Fitting a minibinder to a helical face of sigma-70

The site on this target, RNA polymerase subunit sigma-70 from Eubacteriales, poses a problem of mixed chemistry. Methionines and leucines lie along a helical surface crowded with lysine, arginine and glutamate. A binder has to cover the greasy side chains while living alongside charged ones that are costly to pull out of water.

The target sequence: MDKGALLQLSEIKKEIADLEERIRKDERKMEEYSNLVVSDTVTGTREDGTFGPIKITGLDRKHYNRQKMLVCHKREMLKGLREKLLQKEIEVEEYIQTIQDSRLRQILRYRYVDGLPWQQVARRMKGKCTADSCRMEAQKIFKTGSE

The starting design, a 75-residue minibinder: NESESEFDEEFEEEIEELVRRGQSFLKKLAGDSPDSAEFRARSMKSFINSMASLFENEEDVKKFKKLVKKVLKKQ

Here is the predicted structure of the unmutated complex.
Amino acid sequence: MDKGALLQLSEIKKEIADLEERIRKDERKMEEYSNLVVSDTVTGTREDGTFGPIKITGLDRKHYNRQKMLVCHKREMLKGLREKLLQKEIEVEEYIQTIQDSRLRQILRYRYVDGLPWQQVARRMKGKCTADSCRMEAQKIFKTGSE
Amino acid sequence: NESESEFDEEFEEEIEELVRRGQSFLKKLAGDSPDSAEFRARSMKSFINSMASLFENEEDVKKFKKLVKKVLKKQ
């Protein structure tokens, strides 16, 4: 158990958010692509002048299936990140409970568990500290000599 | 053509790369120690099972699993 868990929790949350956005973007592309394939295969003129389905259907099917594999891969990575997040959240809460100062515990929860910017942390502390003083007090845990 | 096999050489190479990336990702995420080995194995099994479910026919599932075993054996 160490204070590094606070920073690791923030990093994992950022990775999850980034991966979730990438997955949503990929899924939108697949949905748009699927709709286009249905629309285009009905009325296509080929480069050789024959009438028939546009080759997009055949070529697009392989591309579409590759995108499905990439999304599946990203979703499994996301599951791994979410399991690690749960593990890290427990570690962080256990660390915070070792801190005797209730005020410092609140500051650390707002900053590192809830992910609030320092100005929002100060607002949640309702005048018990400024953004700068909240940051400085929290940062003292990283500056103690033996750690 | 009843079977539109997804398993041309290019697709097989893509699967191999995804499996390698998944393994590397789990090592970076959880470490390479014995303590993380169960998590990494469980996560890789979930990955393999989820990808296998994308195939409708049993022959493609067998090809996929054979390819995964090949990649993990080299690693």
């Amino acid at each position: 158990m160490d204070k590094g868990a606070l920073l690791q929790l923030s990093e994992i949350k950022k990775e999850i958010a980034d991966l979730e956005e990438r997955i949503r973007k990929d899924e939108r592309k697949m949905e748009e692509y699927s709709n286009l394939v249905v629309s285009d295969t009905v009325t296509g003129t080929r480069e050789d002048g024959t009438f028939g389905p546009i080759k997009i259907t055949g070529l697009d099917r392989k591309h579409y299936n590759r995108q499905k594999m990439l999304v599946c891969h990203k979703r499994e990575m996301l599951k791994g990140l979410r399991e690690k997040l749960l593990q890290k959240e427990i570690e962080v809460e256990e660390y915070i409970q070792t801190i005797q100062d209730s005020r410092l515990r609140q500051i650390l929860r707002y900053r590192y568990v809830d992910g609030l910017p320092w100005q929002q942390v100060a607002r949640r502390m309702k005048g018990k500290c400024t953004a700068d003083s909240c940051r400085m007090e929290a940062q003292k845990i990283f500056k103690t000599g033996s750690e | 053509n009843e079977s539109e096999s997804e398993f041309d050489e290019e697709f097989e190479e893509e699967i191999e790369e995804l499996v390698r990336r998944g393994q590397s990702f789990l090592k970076k995420l959880a470490g390479d120690s014995p303590d993380s080995a169960e998590f990494r194995a469980r996560s890789m099994k979930s990955f393999i099972n989820s990808m296998a479910s994308l195939f409708e026919n049993e022959e493609d599932v067998k090809k996929f699993k054979k390819l995964v075993k090949k990649v993990l054996k080299k690693q």

The binder meets the site with two helices and nearby loops. Every structure and outcome here is computed, and none has been checked by experiment. Each trial makes replacements in the parent, meaning the best design so far, and is compared with it.

1. How would binding shift if the binder took on F11->I? It would likely weaken. In the parent, F11 on helix 1 rests against the target's R66 and M69, while the variant cannot be placed on the target reliably. A flat ring may cover those long side chains better than a shorter, branched isoleucine can. The parent stays.

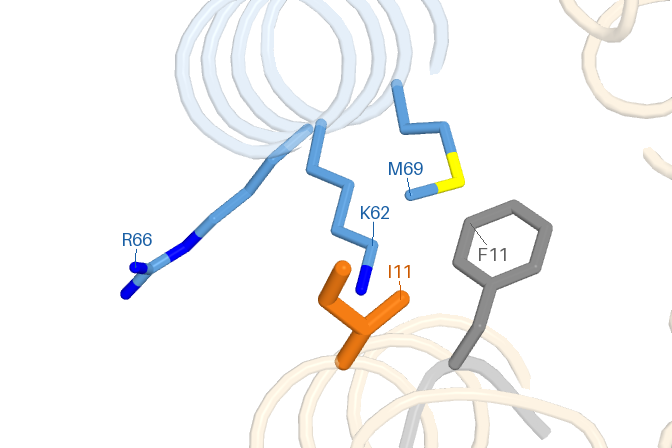
F11->I beside the target's K62, R66 and M69, with the old side chain gray, the new one orange and target residues blue. Dashes in these pictures mark polar contacts in a single prediction; the description keeps to bonds found in a majority of the models.

2. Is binding worse or better with E4->L and L29->A together? Much worse, by prediction. E4 lies in a loop with no lasting hold on the target, whereas L29 on helix 1 covers the target's G80, L81 and K84. The variant's position is uncertain. Shrinking L29 is the more obvious suspect, but this trial cannot divide the blame, and neither replacement is kept.

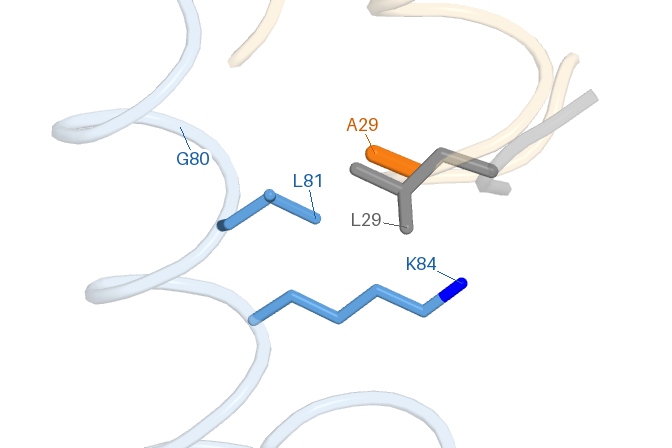
L29->A with the target's G80, L81 and K84.

3. How does the E6->T variant stack up against the parent? Roughly level in predicted binding. The loop residue E6 leans on the target's N65 and hydrogen bonds to it, and threonine keeps neither contact. That bond appears to be worth little, perhaps because water serves these exposed groups equally well. The parent keeps E6.

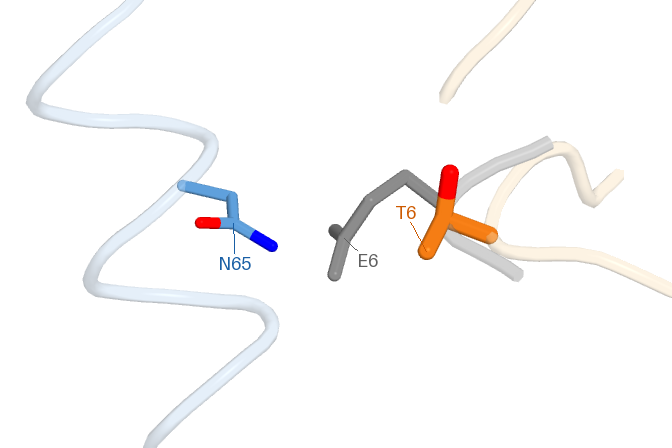
E6->T near the target's N65.

4. What does L18->F do to binding? Predicted binding becomes far weaker. L18 on helix 1 nestles among the target's M69, L70 and H73, and with phenylalanine no dependable arrangement emerges. Both residues are hydrophobic, so shape is the likely problem, with a rigid ring too bulky for the space that leucine fills. L18 remains.

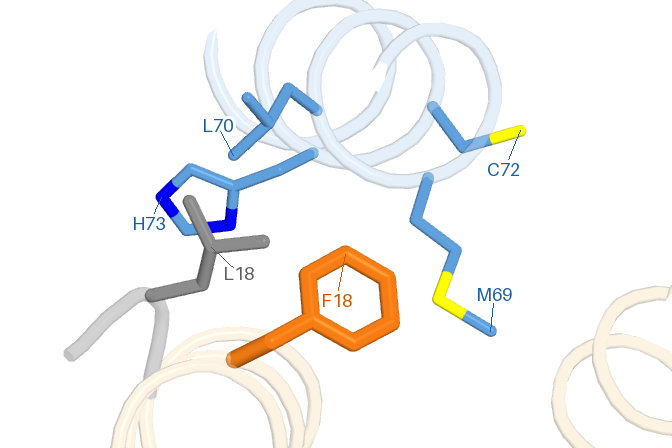
L18->F among the target's M69, L70, C72 and H73.

5. How would binding change with F25->Y? It would probably weaken. F25 on helix 1 lies against the target's M77 and L81, and the tyrosine variant has no trustworthy docking position. The only addition is a hydroxyl, which may be too polar or take up too much room beside these greasy residues. The parent is unchanged.

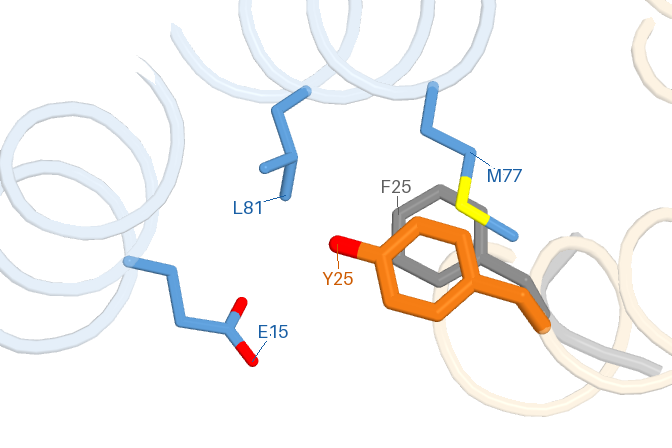
F25->Y with the target's E15, M77 and L81.

6. Is binding worse or better with D8->E and S43->A? The prediction is worse. D8, in a loop, forms a salt bridge with the target's K62, while S43 on helix 2 only grazes the target's E76 and E83. The variant's placement is unclear. A longer acid might misalign the bridge, or alanine might suit position 43 poorly, and the two effects cannot be separated. Both replacements are dropped.

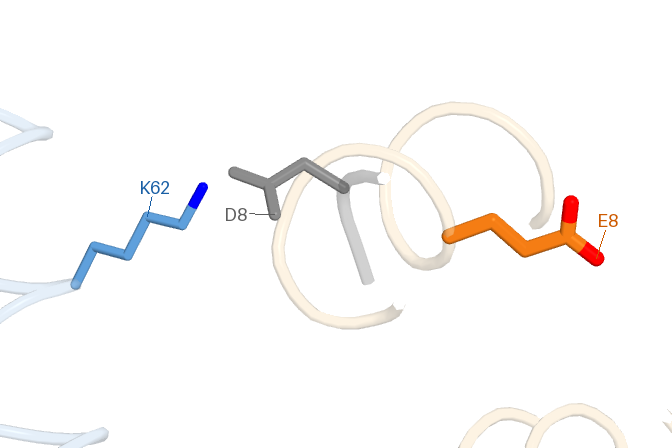
D8->E beside the target's K62.

7. How does L29->A alone compare with the parent? It falls behind in predicted binding, again without a settled position. A methyl group presumably cannot reach across the target's G80, L81 and K84 as leucine does, so L29 stays. The loss is smaller than in trial 2, hinting that E4->L does some harm there too, although the contacts do not show how.

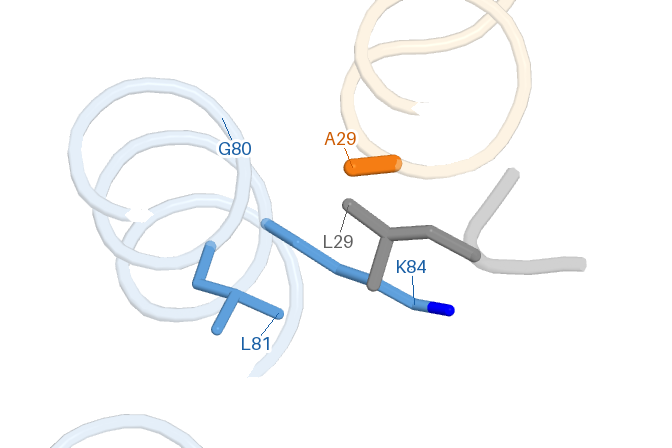
L29->A on its own, facing the target's G80, L81 and K84.

8. What consequence does E14->P have for binding? It is predicted to become much weaker. E14 lies along the target's R66 and forms a salt bridge with it, and the proline variant cannot be docked with any certainty. Proline removes the charge, but it also lacks the backbone NH that a helix relies on, so it may well distort helix 1. The parent stands.

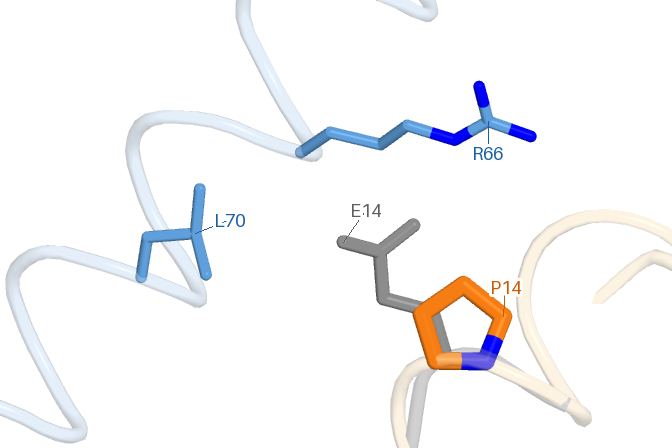
E14->P near the target's R66 and L70, with the variant laid onto the parent's pose.

9. How would binding shift with F25->I and M51->R? It would likely weaken sharply. F25 covers the target's M77 and L81, and M51 on helix 2 meets the target's M69 and C72. Where the variant would sit is unresolved. Losing the ring could uncover one nonpolar patch, and arginine could push a charge into the other. Either might explain the result, and neither is kept.

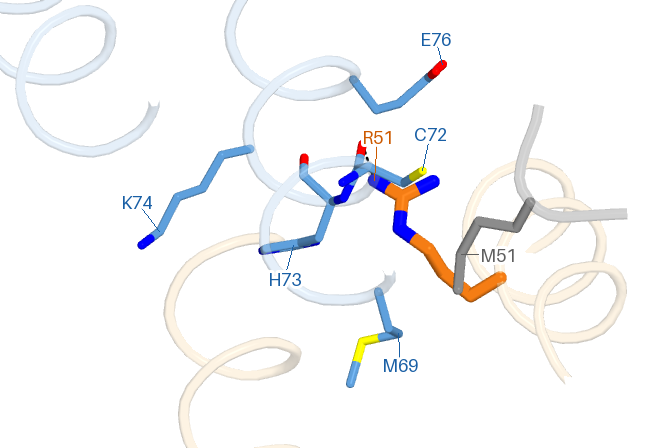
M51->R with the target's M69, C72, H73, K74 and E76.

10. Is binding worse or better with S43->F? Better, according to the prediction. Serine hardly reaches the target's E76 and E83, but phenylalanine extends from helix 2 to lie against the target's E76, M77 and G80. Glycine has no side chain, so G80 leaves an opening that the ring plausibly fills. This variant becomes the parent.

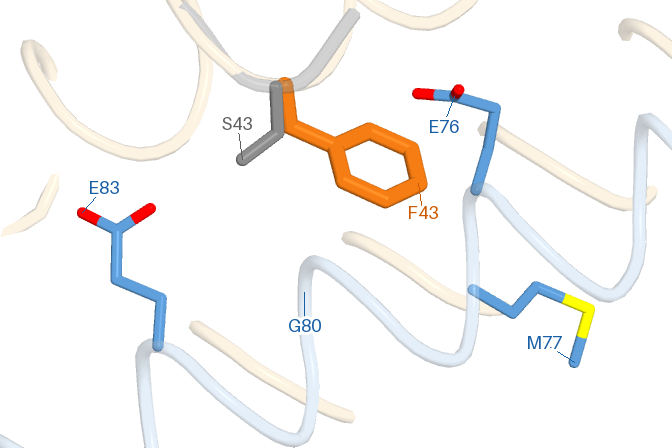
S43->F facing the target's E76, M77, G80 and E83.

11. How does S50->D measure up to the parent? Predicted binding is about even. S50 on helix 2 touches the target's E76 and hydrogen bonds to it. Aspartate trades that bond for a salt bridge with the target's K79, but brings a negative charge close to E76, and the binder's F43 loses touch with the target's M77. The gain and the costs seem to cancel, and S50 stays.

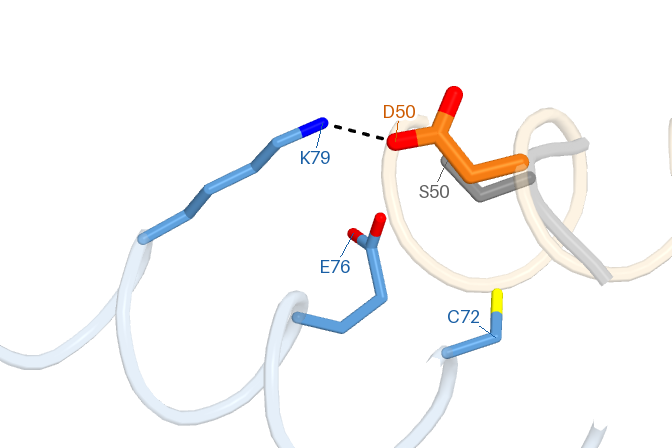
S50->D near the target's C72, E76 and K79.

12. What effect does E16->R have on binding? Essentially none is predicted. Neither side chain at this helix 1 position makes a persistent contact with the target, which probably explains why even a reversal of charge goes unnoticed. The parent keeps E16.

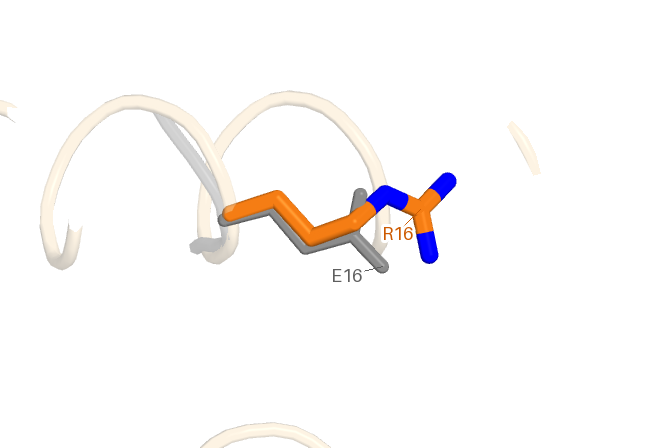
E16->R, with no target residue close enough to be drawn.

13. How would binding shift if the binder took on E6->I and E14->L? It would probably strengthen. I6 only brushes the target's N65, giving up the hydrogen bond, and L14 still lies along the target's R66 without the salt bridge. Leucine favors helices and may suit the hydrocarbon stem of arginine, but neither replacement is tested alone, so the credit belongs to the pair. Both pass into the new parent.

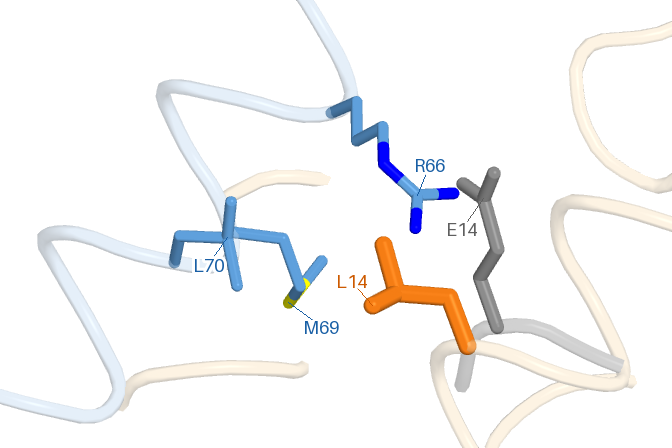
E14->L beside the target's R66, M69 and L70.

14. Is binding worse or better with G22->H? It is predicted to be better. G22 on helix 1 scarcely meets the target's H73, whereas histidine hydrogen bonds to it and presses against the target's H73, E76 and M77. Elsewhere, the binder's F11 contacts the target's M69, F43 reaches K79, and E10 gains a backbone hydrogen bond with R66 as L18 loses one with H73. A ring with polar nitrogens seems well suited to filling this partly polar gap, and H22 joins the parent.

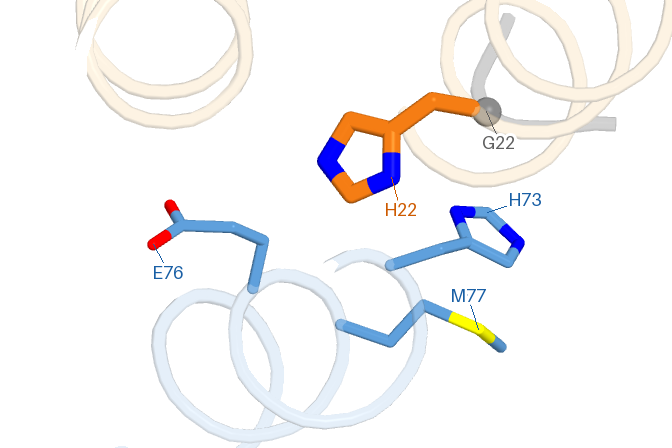
G22->H with the target's H73, E76 and M77.

15. How does a variant with H22->K and F55->D stack up against the parent? Far behind it in predicted binding. Lysine loses the hydrogen bond to the target's H73 and merely skims H73, E76 and M77. In the loop after helix 2, aspartate gives up the contact F55 makes with the target's M69. The binder's I15 also leaves M69, and E10 and F47 lose backbone hydrogen bonds to the target's R66 and E76. Swapping both rings for charges appears to loosen the interface widely, though each one's share is unknown. The parent stays.

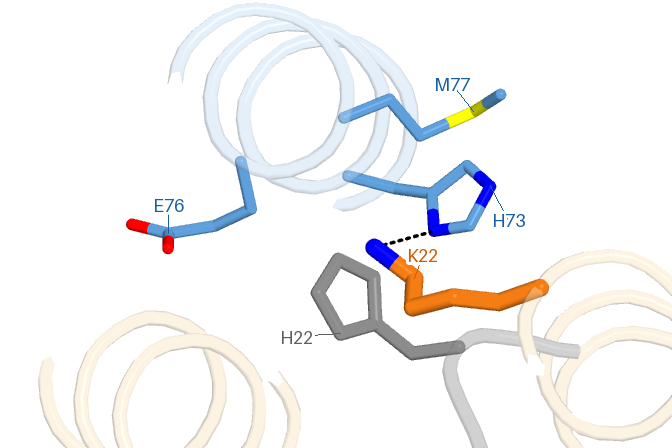
H22->K with the target's H73, E76 and M77.

16. What consequence does L14->F have for binding? The prediction is practically unchanged. Phenylalanine keeps leucine's contact with the target's R66 and also reaches M69, while the binder's E10 exchanges its backbone hydrogen bond with R66 for a salt bridge. There seems to be room for a larger hydrophobic residue here, but no reward for it. L14 is retained.

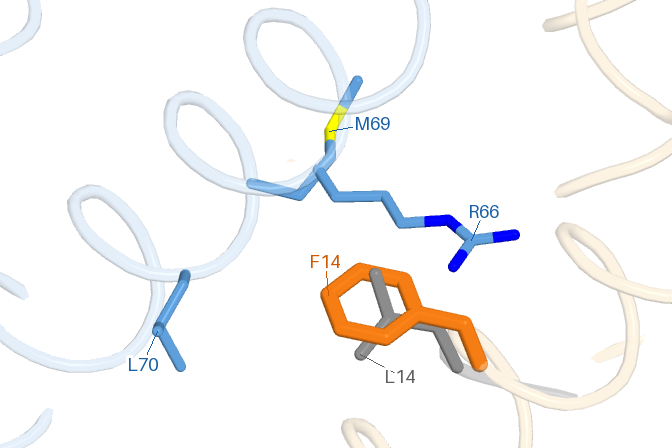
L14->F beside the target's R66, M69 and L70.

17. How would binding respond to R21->L? It would probably not shift. Arginine and leucine at this helix 1 position both make only glancing contact with the target's H73, so the position is likely too peripheral to matter much. The binder's E10 loses its backbone hydrogen bond with the target's R66 at no evident cost. R21 stays.

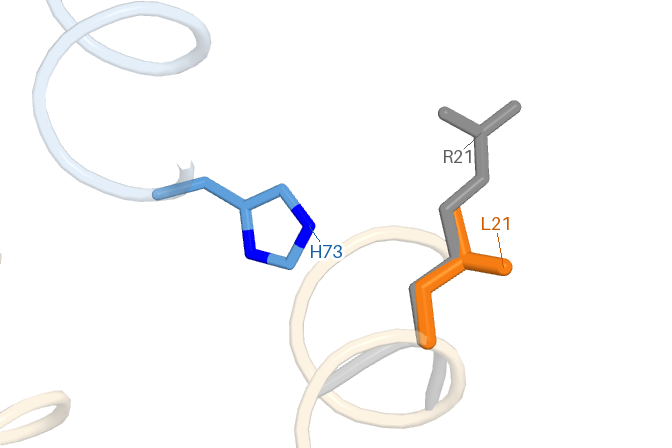
R21->L near the target's H73.

18. Is binding worse or better with F55->W? Neither, as modelled. Tryptophan preserves this loop position's contact with the target's M69 and extends to N65. The binder's L14 and M51 pick up the target's M69 and H73 respectively, and L54 gains a backbone hydrogen bond with K68 while E10 loses its bond with R66. The contacts do not explain why these additions bring no benefit. The parent keeps F55.

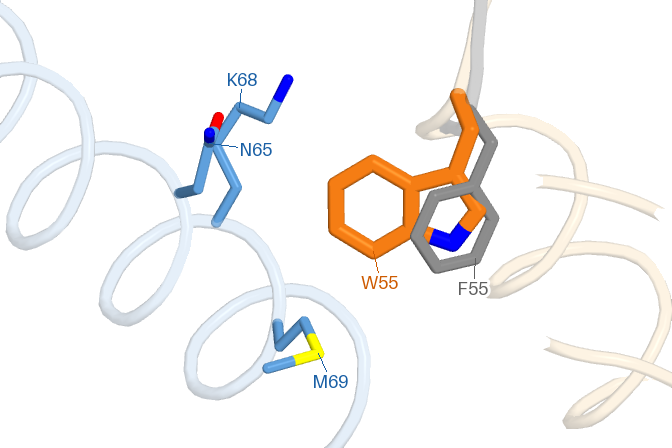
F55->W with the target's N65, K68 and M69.

The best design overall is the one from trial 14, carrying E6->I, E14->L, G22->H and S43->F. It is predicted to bind far better than the starting design, and its interface is modelled with confidence.

The final sequence: NESESIFDEEFEELIEELVRRHQSFLKKLAGDSPDSAEFRARFMKSFINSMASLFENEEDVKKFKKLVKKVLKKQ

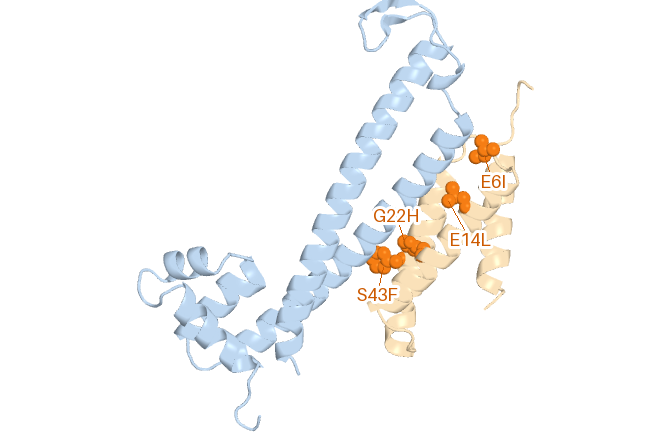
The whole final complex, with the target pale blue, the binder pale orange and the side chains that differ from the start as orange spheres.

On this target, the predictions favor a closely fitted hydrophobic strip. The binder's F11, I15, L18, M51, L54 and F55 gather around the target's M69, while F25 and L29 cover the stretch from the target's M77 to K84. Shape appears to count as much as greasiness, with phenylalanine preferred at binder positions 11 and 25 and leucine at 18 and 29. Filling gaps is also favored, with histidine at position 22 against the target's H73 and phenylalanine at 43 over the target's G80, next to F39. Position 14 accepts leucine or phenylalanine along the target's R66.

Among polar contacts, the best design retains the salt bridge from D8 to the target's K62 and the hydrogen bonds from S46, S50 and the F47 backbone to the target's E76. The original polar contacts at binder positions 6 and 14 look dispensable, and the replacements at 16 and 21 make little difference. The predictions argue against proline within helix 1, a ring at 18, a hydroxyl on the ring at 25, and smaller side chains at 11 or 29. They also suggest avoiding new charges at 22, 51 and 55, though that evidence comes only from paired replacements.